Changing a helical minibinder against a bacterial PIN domain protein

The starting design is an 84-residue minibinder that lays its third helix across a largely helical face of the target, a bacterial PIN domain-containing protein.

Target sequence: MRLVLDANEYIFGLGFFKKQSCESLLKFLIDNFPLHSVYICRTIMEEVRANLPLKEFHSFFKFIKIIATIDEDFLIPFELGAKYEIKGLKEADALIAAYTEWVGADVLVTENRHFLNRYRGLPFKVLTAEECLKLI

Starting design: MNLEEFYKELFSKAKEEFLRAVRAGKSAAETMEAVRRLAEREVSKALSSFEEREQKKVLEMISWIMLWAEPWQFEYEEEEERRQ

Predicted starting complex, target first:
């Protein structure tokens, strides 16, 4: 399955204030590598950097180098980002949604309930880490 | 040169500058400064050759390079510890 994980999955999976579902998802993905393809862009990495202490950010970086495809944000078509901004997403969230569509991901994993509840008919599923674990 | 080609060149030059600085015995702070200055110089030289709508992205590449330089420094420090 092709997955994009929002920054909060890494922050709550590796950071000081952990969530069990996020920890379990990250552990599952590395334990079962390469069963699922993980995709991450610069915007997600910058948000993780802003919210993890340096030591935990280095652990995150080692993790994504093993299991993820790392993409540059400027590769994402401008029109796709604008599409999600017009739908009312803030710039960073709009870029993450555009990236998720652009890489052809099956799932965007996020804990953001406004994102989970706001959009219908997306070309990808939007699930929490707990819901994603039940599917994979 | 498009954004992708420029960034790939910039990333390669930044990694070379990092390696050059650590091999010259520069401190971590001096190494980060050397990498940042290289990225700033390359971006400054190229900026006017990009369309206005792309120039914001080109300027942002400096911060993107520095995001990678932190892990490079950490990996280098780990290697130094193992050799002792």
């Amino acid at each position: 399955m092709r997955l994009v994980l929002d920054a909060n999955e890494y922050i709550f999976g590796l950071g000081f204030f952990k969530k069990q579902s996020c920890e379990s998802l990250l552990k599952f993905l590395i334990d079962n590598f390469p069963l699922h393809s993980v995709y991450i862009c610069r915007t997600i990495m910058e948000e993780v950097r802003a919210n993890l202490p340096l030591k935990e950010f280095h652990s995150f970086f080692k993790f994504i180098k093993i299991i993820a495809t790392i993409d540059e944000d400027f590769l994402i078509p401008f029109e796709l980002g604008a599409k999600y901004e017009i739908k009312g997403l803030k710039e960073a969230d709009a870029l993450i949604a555009a990236y998720t569509e652009w890489v052809g991901a099956d799932v965007l994993v996020t804990e953001n309930r406004h994102f989970l509840n706001r959009y219908r008919g997306l070309p990808f599923k939007v699930l929490t880490a707990e819901e994603c674990l039940k599917l994979i | 040169m498009n954004l992708e080609e420029f960034y790939k060149e910039l990333f390669s030059k930044a990694k070379e500058e990092f390696l050059r600085a650590v091999r010259a015995g520069k401190s971590a702070a001096e190494t980060m400064e050397a990498v940042r200055r290289l990225a700033e110089r390359e971006v400054s030289k190229a900026l006017s050759s990009f369309e206005e709508r792309e120039q914001k992205k080109v300027l942002e590449m400096i911060s993107w390079i520095m995001l990678w330089a932190e892990p490079w420094q950490f990996e280098y420090e780990e290697e130094e510890e193992r050799r002792q």

Along that helix, binder W64, L67, W68, P71 and F74 rest on a surface that includes target R42, M45, H58, F61 and I70. Binder E70, E75 and E78 form salt bridges with target R49, K65 and K62, respectively. Both chains have an F74, and the target's touches binder K57 and M61, along with L3, E4 and Y7 from the first helix. All structures and binding effects described here are calculated, with nothing measured. Every change is to the binder, made on the running best, which begins as this design.

1. K57R comes out ahead in the prediction and becomes the running best. The lysine on the third helix only packs against target F74. Arginine keeps that contact, hydrogen-bonds to the backbone of target F74 and I76, and reaches target F78, which binder R53 and E54 now also touch. Its broad guanidinium group probably suits a site offering both backbone oxygens and aromatic rings.

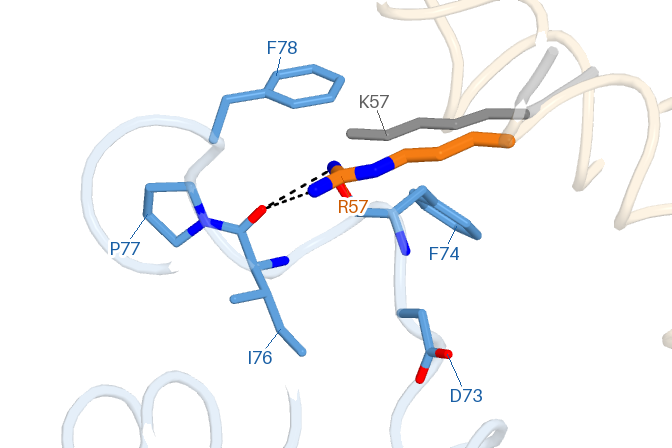
K57R near target F74, I76 and F78, with the old side chain gray, the new one orange and target residues blue. Here and below, any dashes link polar atoms that lie close in one sampled model; the discussion ignores those that don't recur across predictions.

2. Y7R with W64E scores far below the running best and is discarded. Binder Y7 has been hydrogen-bonding to target E72 and touching target F74, while binder W64 covers target R42, D73 and F74. With charges replacing both aromatic rings, the variant finds no reliable placement, and this trial cannot divide the blame.

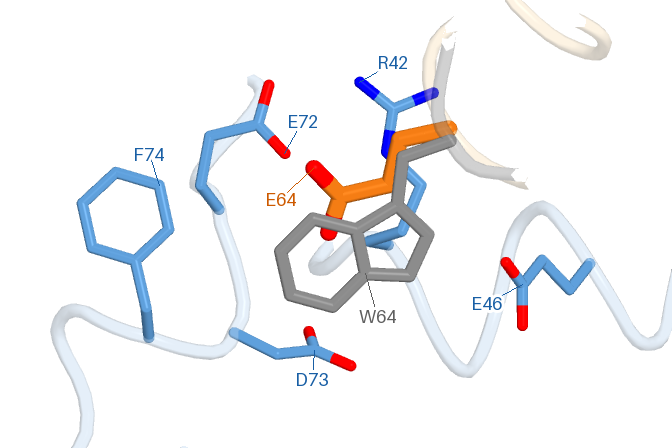
W64E near target R42, D73 and F74, with the variant laid onto the earlier design's pose.

3. E4K is predicted to be tolerated, with no real gain, so it is not kept. This first-helix position trades target F74 for neighboring L75. Binder E60 and M61 pick up contacts, while binder Y7 loses its hydrogen bond. Charge at position 4 seems to matter little.

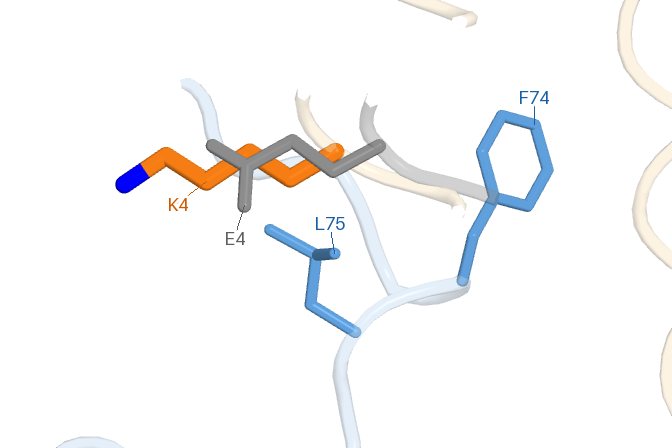
E4K beside target F74 and L75.

4. L3W and E4N together are predicted to destabilize the complex severely and are dropped. Both original residues lean on target F74, and the variant has no dependable binding pose. Since position 4 accepts lysine, crowding by the tryptophan is a reasonable suspicion, although asparagine could also weaken the helix.

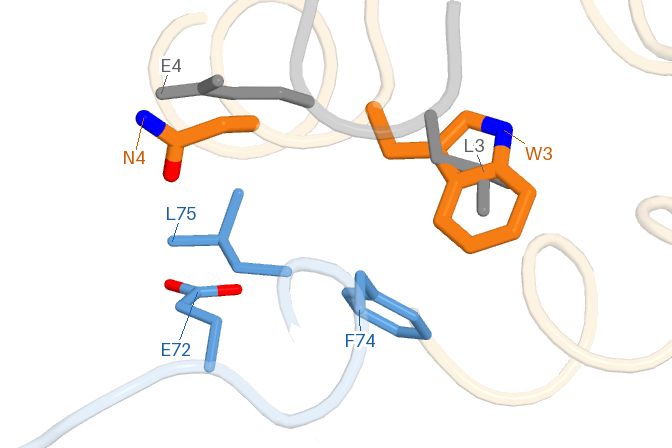
L3W and E4N near target E72, F74 and L75.

5. The pair E54D and F74N comes out far behind in the prediction and is set aside. Binder E54 ordinarily lies against target F78, and binder F74 against target H58 and K62. No convincing complex emerges. Both replacements are short and less favorable in a helix, but either could be responsible.

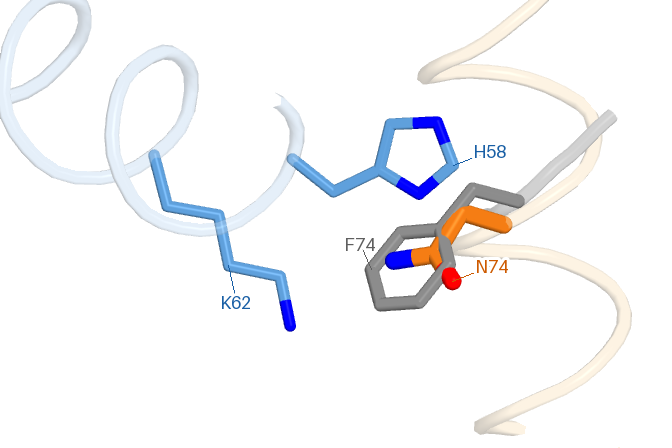
F74N beside target H58 and K62.

6. E75D is greatly inferior by the score, and the glutamate stays. Binder E75 forms a salt bridge with target K65, whereas the variant cannot be placed with confidence. Aspartate has the same charge but is one carbon shorter, so reach or helix stability may be what suffers.

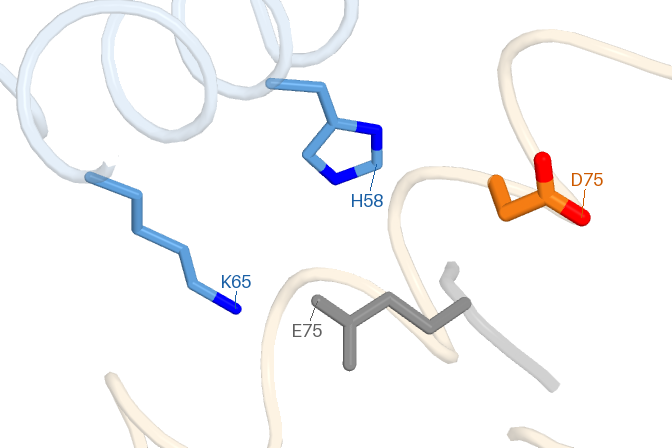
E75D near target H58 and K65, with the variant laid onto the earlier design's pose.

7. F74Q scores level with the running best and is not adopted. Glutamine still touches target H58 but gives up the phenylalanine's contact with target K62, and the first helix loses some contacts too. The binder apparently does not need an aromatic ring here.

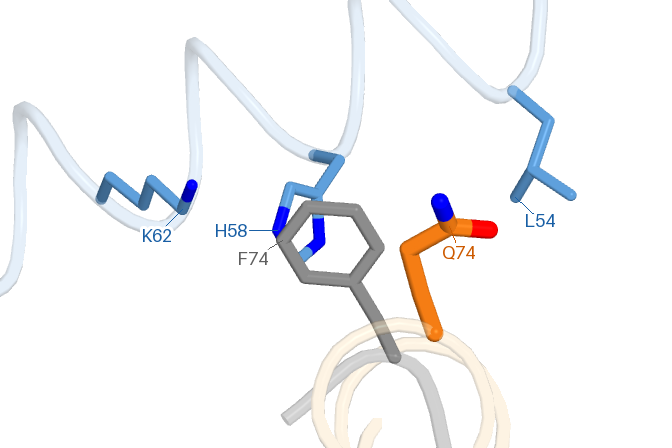
F74Q near target L54, H58 and K62.

8. E78D is predicted to be highly damaging and is rejected. Binder E78, late in the third helix, pairs with target K62, and shortening it leaves no trustworthy pose. As at binder position 75, negative charge alone seems insufficient without glutamate's length or its preference for helices.

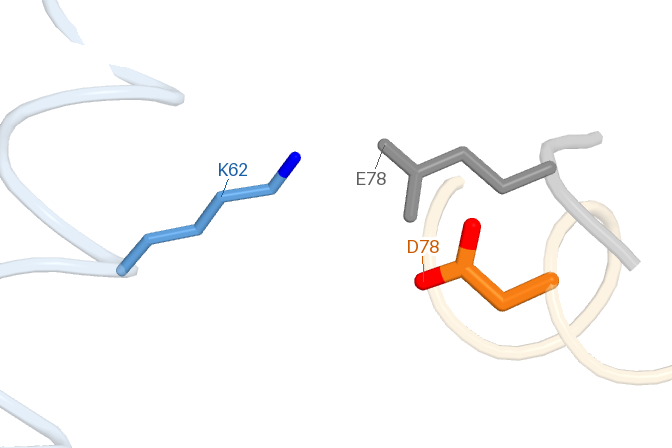
E78D beside target K62, with the variant laid onto the earlier design's pose.

9. With W64K, the design scores far below the running best, so tryptophan remains. Its ring spans target R42, D73 and F74, while the lysine variant has no settled position on the target. A thin, flexible chain probably cannot replace that broad surface.

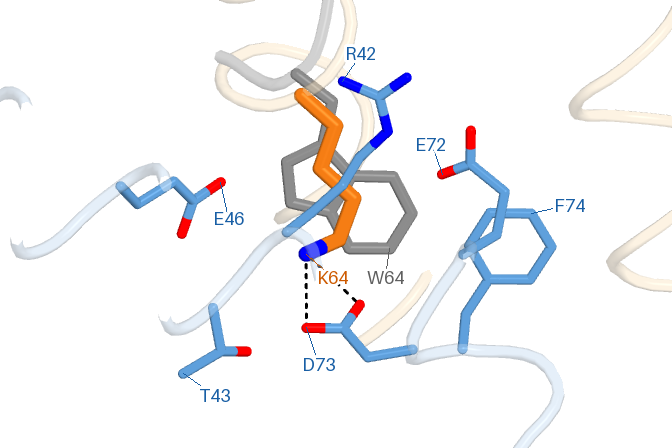
W64K among target R42, E46, D73 and F74.

10. R57W comes out far behind in the prediction and is discarded. The arginine hydrogen-bonds to the backbone of target F74 and I76, and without it the pose becomes unreliable. Tryptophan could in principle stack on the nearby target rings, but it is bulky, uncharged and probably unable to reproduce those bonds.

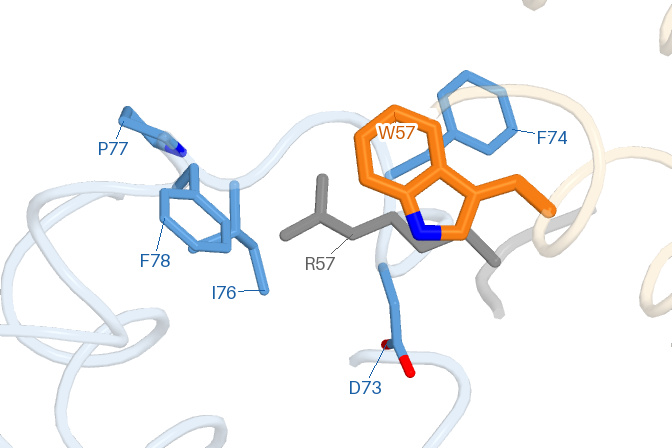
R57W near target F74, I76 and F78.

11. W64E, now alone, is predicted to destabilize the complex severely and is not kept. No credible pose replaces the one with tryptophan on target R42, D73 and F74. This change is enough to account for trial 2, leaving Y7R unjudged. Since both charges fare badly here, the lost ring is the likelier cause.

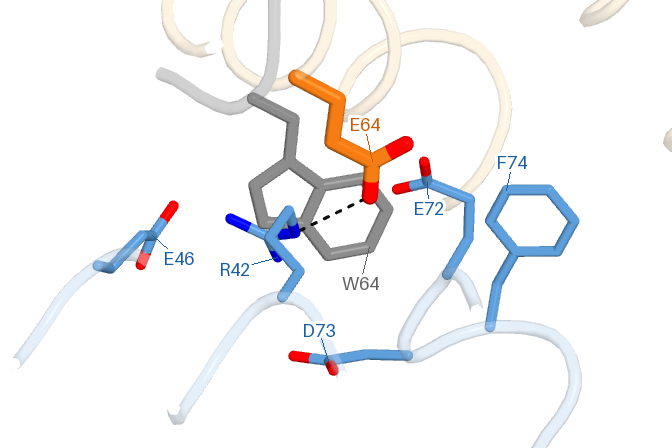
W64E among target R42, E72, D73 and F74.

12. R57Q combined with E70K is far inferior by the score, and neither is retained. The changes remove the arginine that holds the target backbone and put a positive charge where binder E70 pairs with target R49. The placement becomes uncertain, and either lost bonding or charge repulsion could explain it.

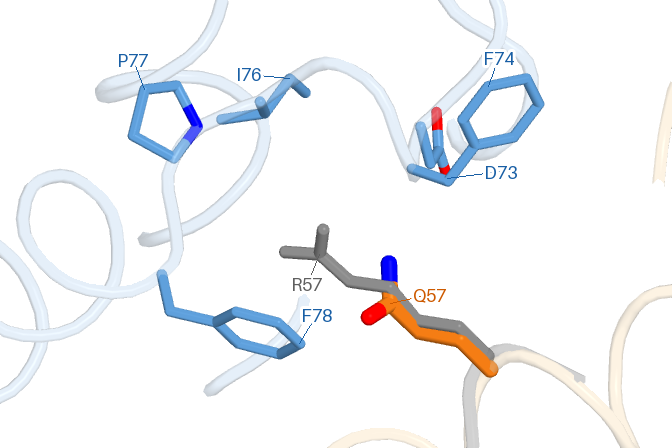
R57Q near target F74, I76 and F78, with the variant laid onto the earlier design's pose.

13. Y7N scores above the running best and takes its place. Asparagine preserves the tyrosine's hydrogen bond to target E72 and still touches target F74. Binder E60, M61 and W64 gain contact with target R42, F74 and E72, respectively. Meanwhile binder L3 and E4 slip off target F74, and binder F74 leaves target K62. The smaller side chain may let the third helix settle closer.

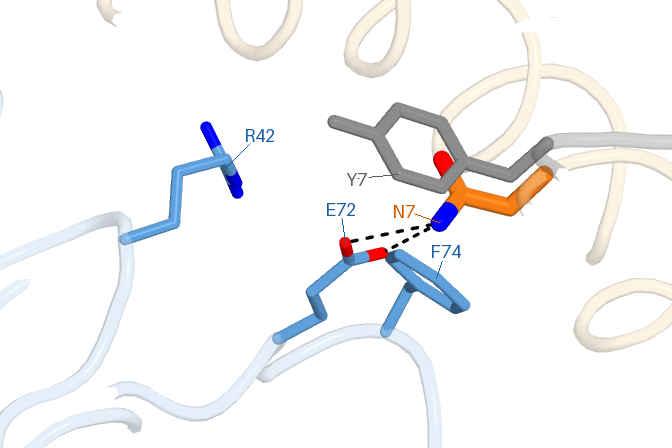
Y7N near target R42, E72 and F74.

14. R57F is predicted to be very damaging, so arginine stays. Phenylalanine packs against target D73 and F74, but the backbone hydrogen bonds vanish, and binder positions 53, 54 and 57 all lose target F78. Binder L3 returns to target F74. Together with the tryptophan result, this suggests that aromatic packing cannot replace arginine's bonding.

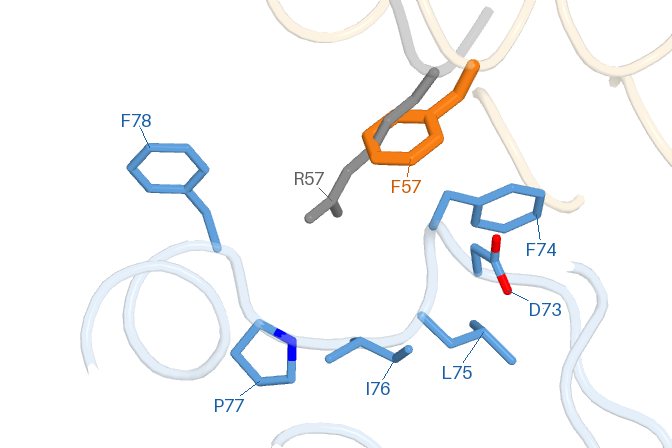
R57F near target D73, F74, I76 and F78.

15. S44A with P71I comes out far ahead in the prediction, and both enter the running best. Binder position 44, on the second helix, has no lasting target contact before or after. At binder position 71, proline touches target F61, while isoleucine reaches both target F57 and F61. Binder F74 also regains target K62. Better hydrophobic packing and a helix freed of proline are plausible causes, but alanine may help the fold, and neither change is tested alone.

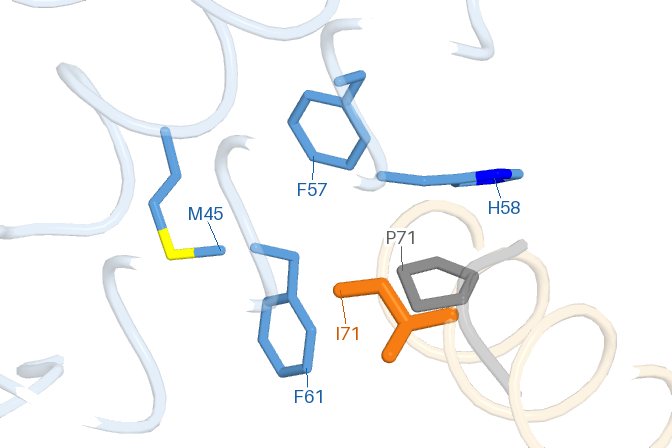
P71I near target M45, F57, H58 and F61.

16. L3F plus L67V scores far below the running best and is dropped. Binder position 3 only grazes the target either way. Binder L67 nestles against target M45, E46, R49 and F57, whereas valine loses M45 and merely brushes the others. Binder E60 gains contact with target F74. The underfilled patch is the likelier cause, though the pairing prevents certainty.

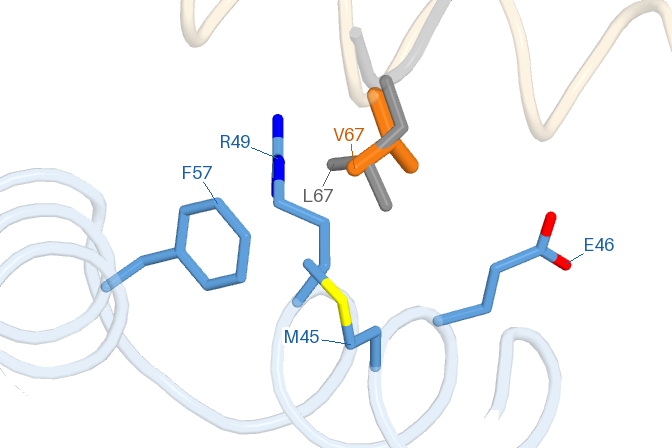
L67V near target M45, E46, R49 and F57.

17. Y76W leaves the prediction essentially unchanged and is not carried forward. Although binder position 76 lies on the third helix, neither ring makes sustained contact with the target, so the larger one presumably has nothing to add.

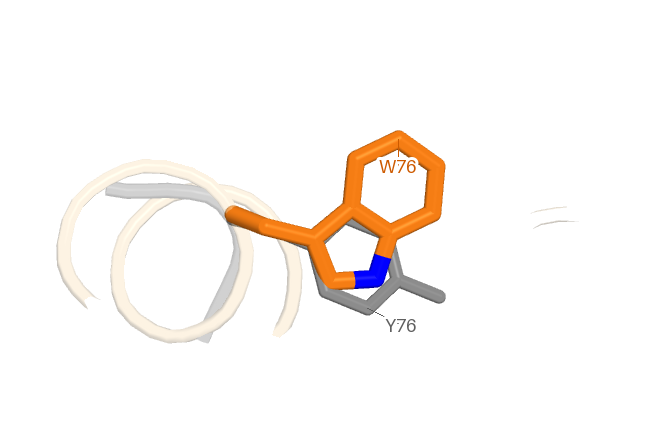
Y76W, with no target residue close enough to be drawn.

18. M32V with F74L is about equal by the score, and the running best stands. Binder position 32, on the second helix, stays clear of the interface. At binder position 74, leucine keeps target H58 and exchanges target K62 for L54. Like the glutamine result, this suggests a permissive position.

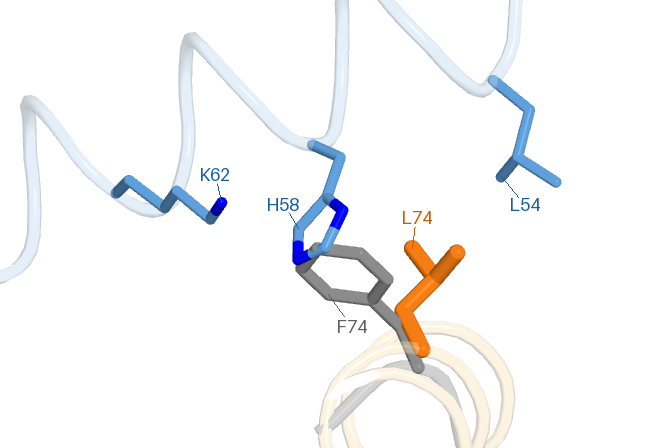
F74L near target L54, H58 and K62.

The best design overall is that of trial 15, carrying Y7N, S44A, K57R and P71I. It scores far above the start, and its interface is predicted with confidence.

Final design: MNLEEFNKELFSKAKEEFLRAVRAGKSAAETMEAVRRLAEREVAKALSSFEEREQKRVLEMISWIMLWAEIWQFEYEEEEERRQ

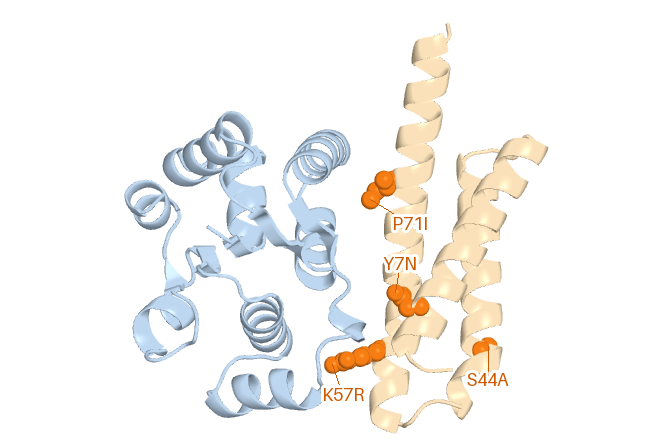
The final complex, with the target pale blue, the binder pale orange and side chains that differ from the start shown as orange spheres.

For this target, the predictions favor a long helix with arginine at binder position 57, bonding to the backbone of target F74 and I76, and tryptophan at 64, covering the surface around target R42 and F74. They favor hydrophobic side chains that fill the patch around target M45, F57 and F61. Binder L67 and I71 do this, though the evidence for each comes from paired changes, and the untested binder W68 lies alongside on target F61 and I70.

The predictions also favor glutamates at binder positions 75 and 78, facing target K65 and K62. Binder E70 pairs with target R49, but its role is never isolated. In the final model, binder K56, E60 and S63 add polar contacts with target E91, R42 and E46. At binder position 7, a small hydrogen-bonding side chain facing target E72 is preferred to tyrosine.

Binder positions 4, 74 and 76 allow some variation. The changes to avoid, by these predictions, are aromatic rings at 57, charged replacements at 64, aspartates at 75 or 78 and, less certainly, a smaller side chain at 67.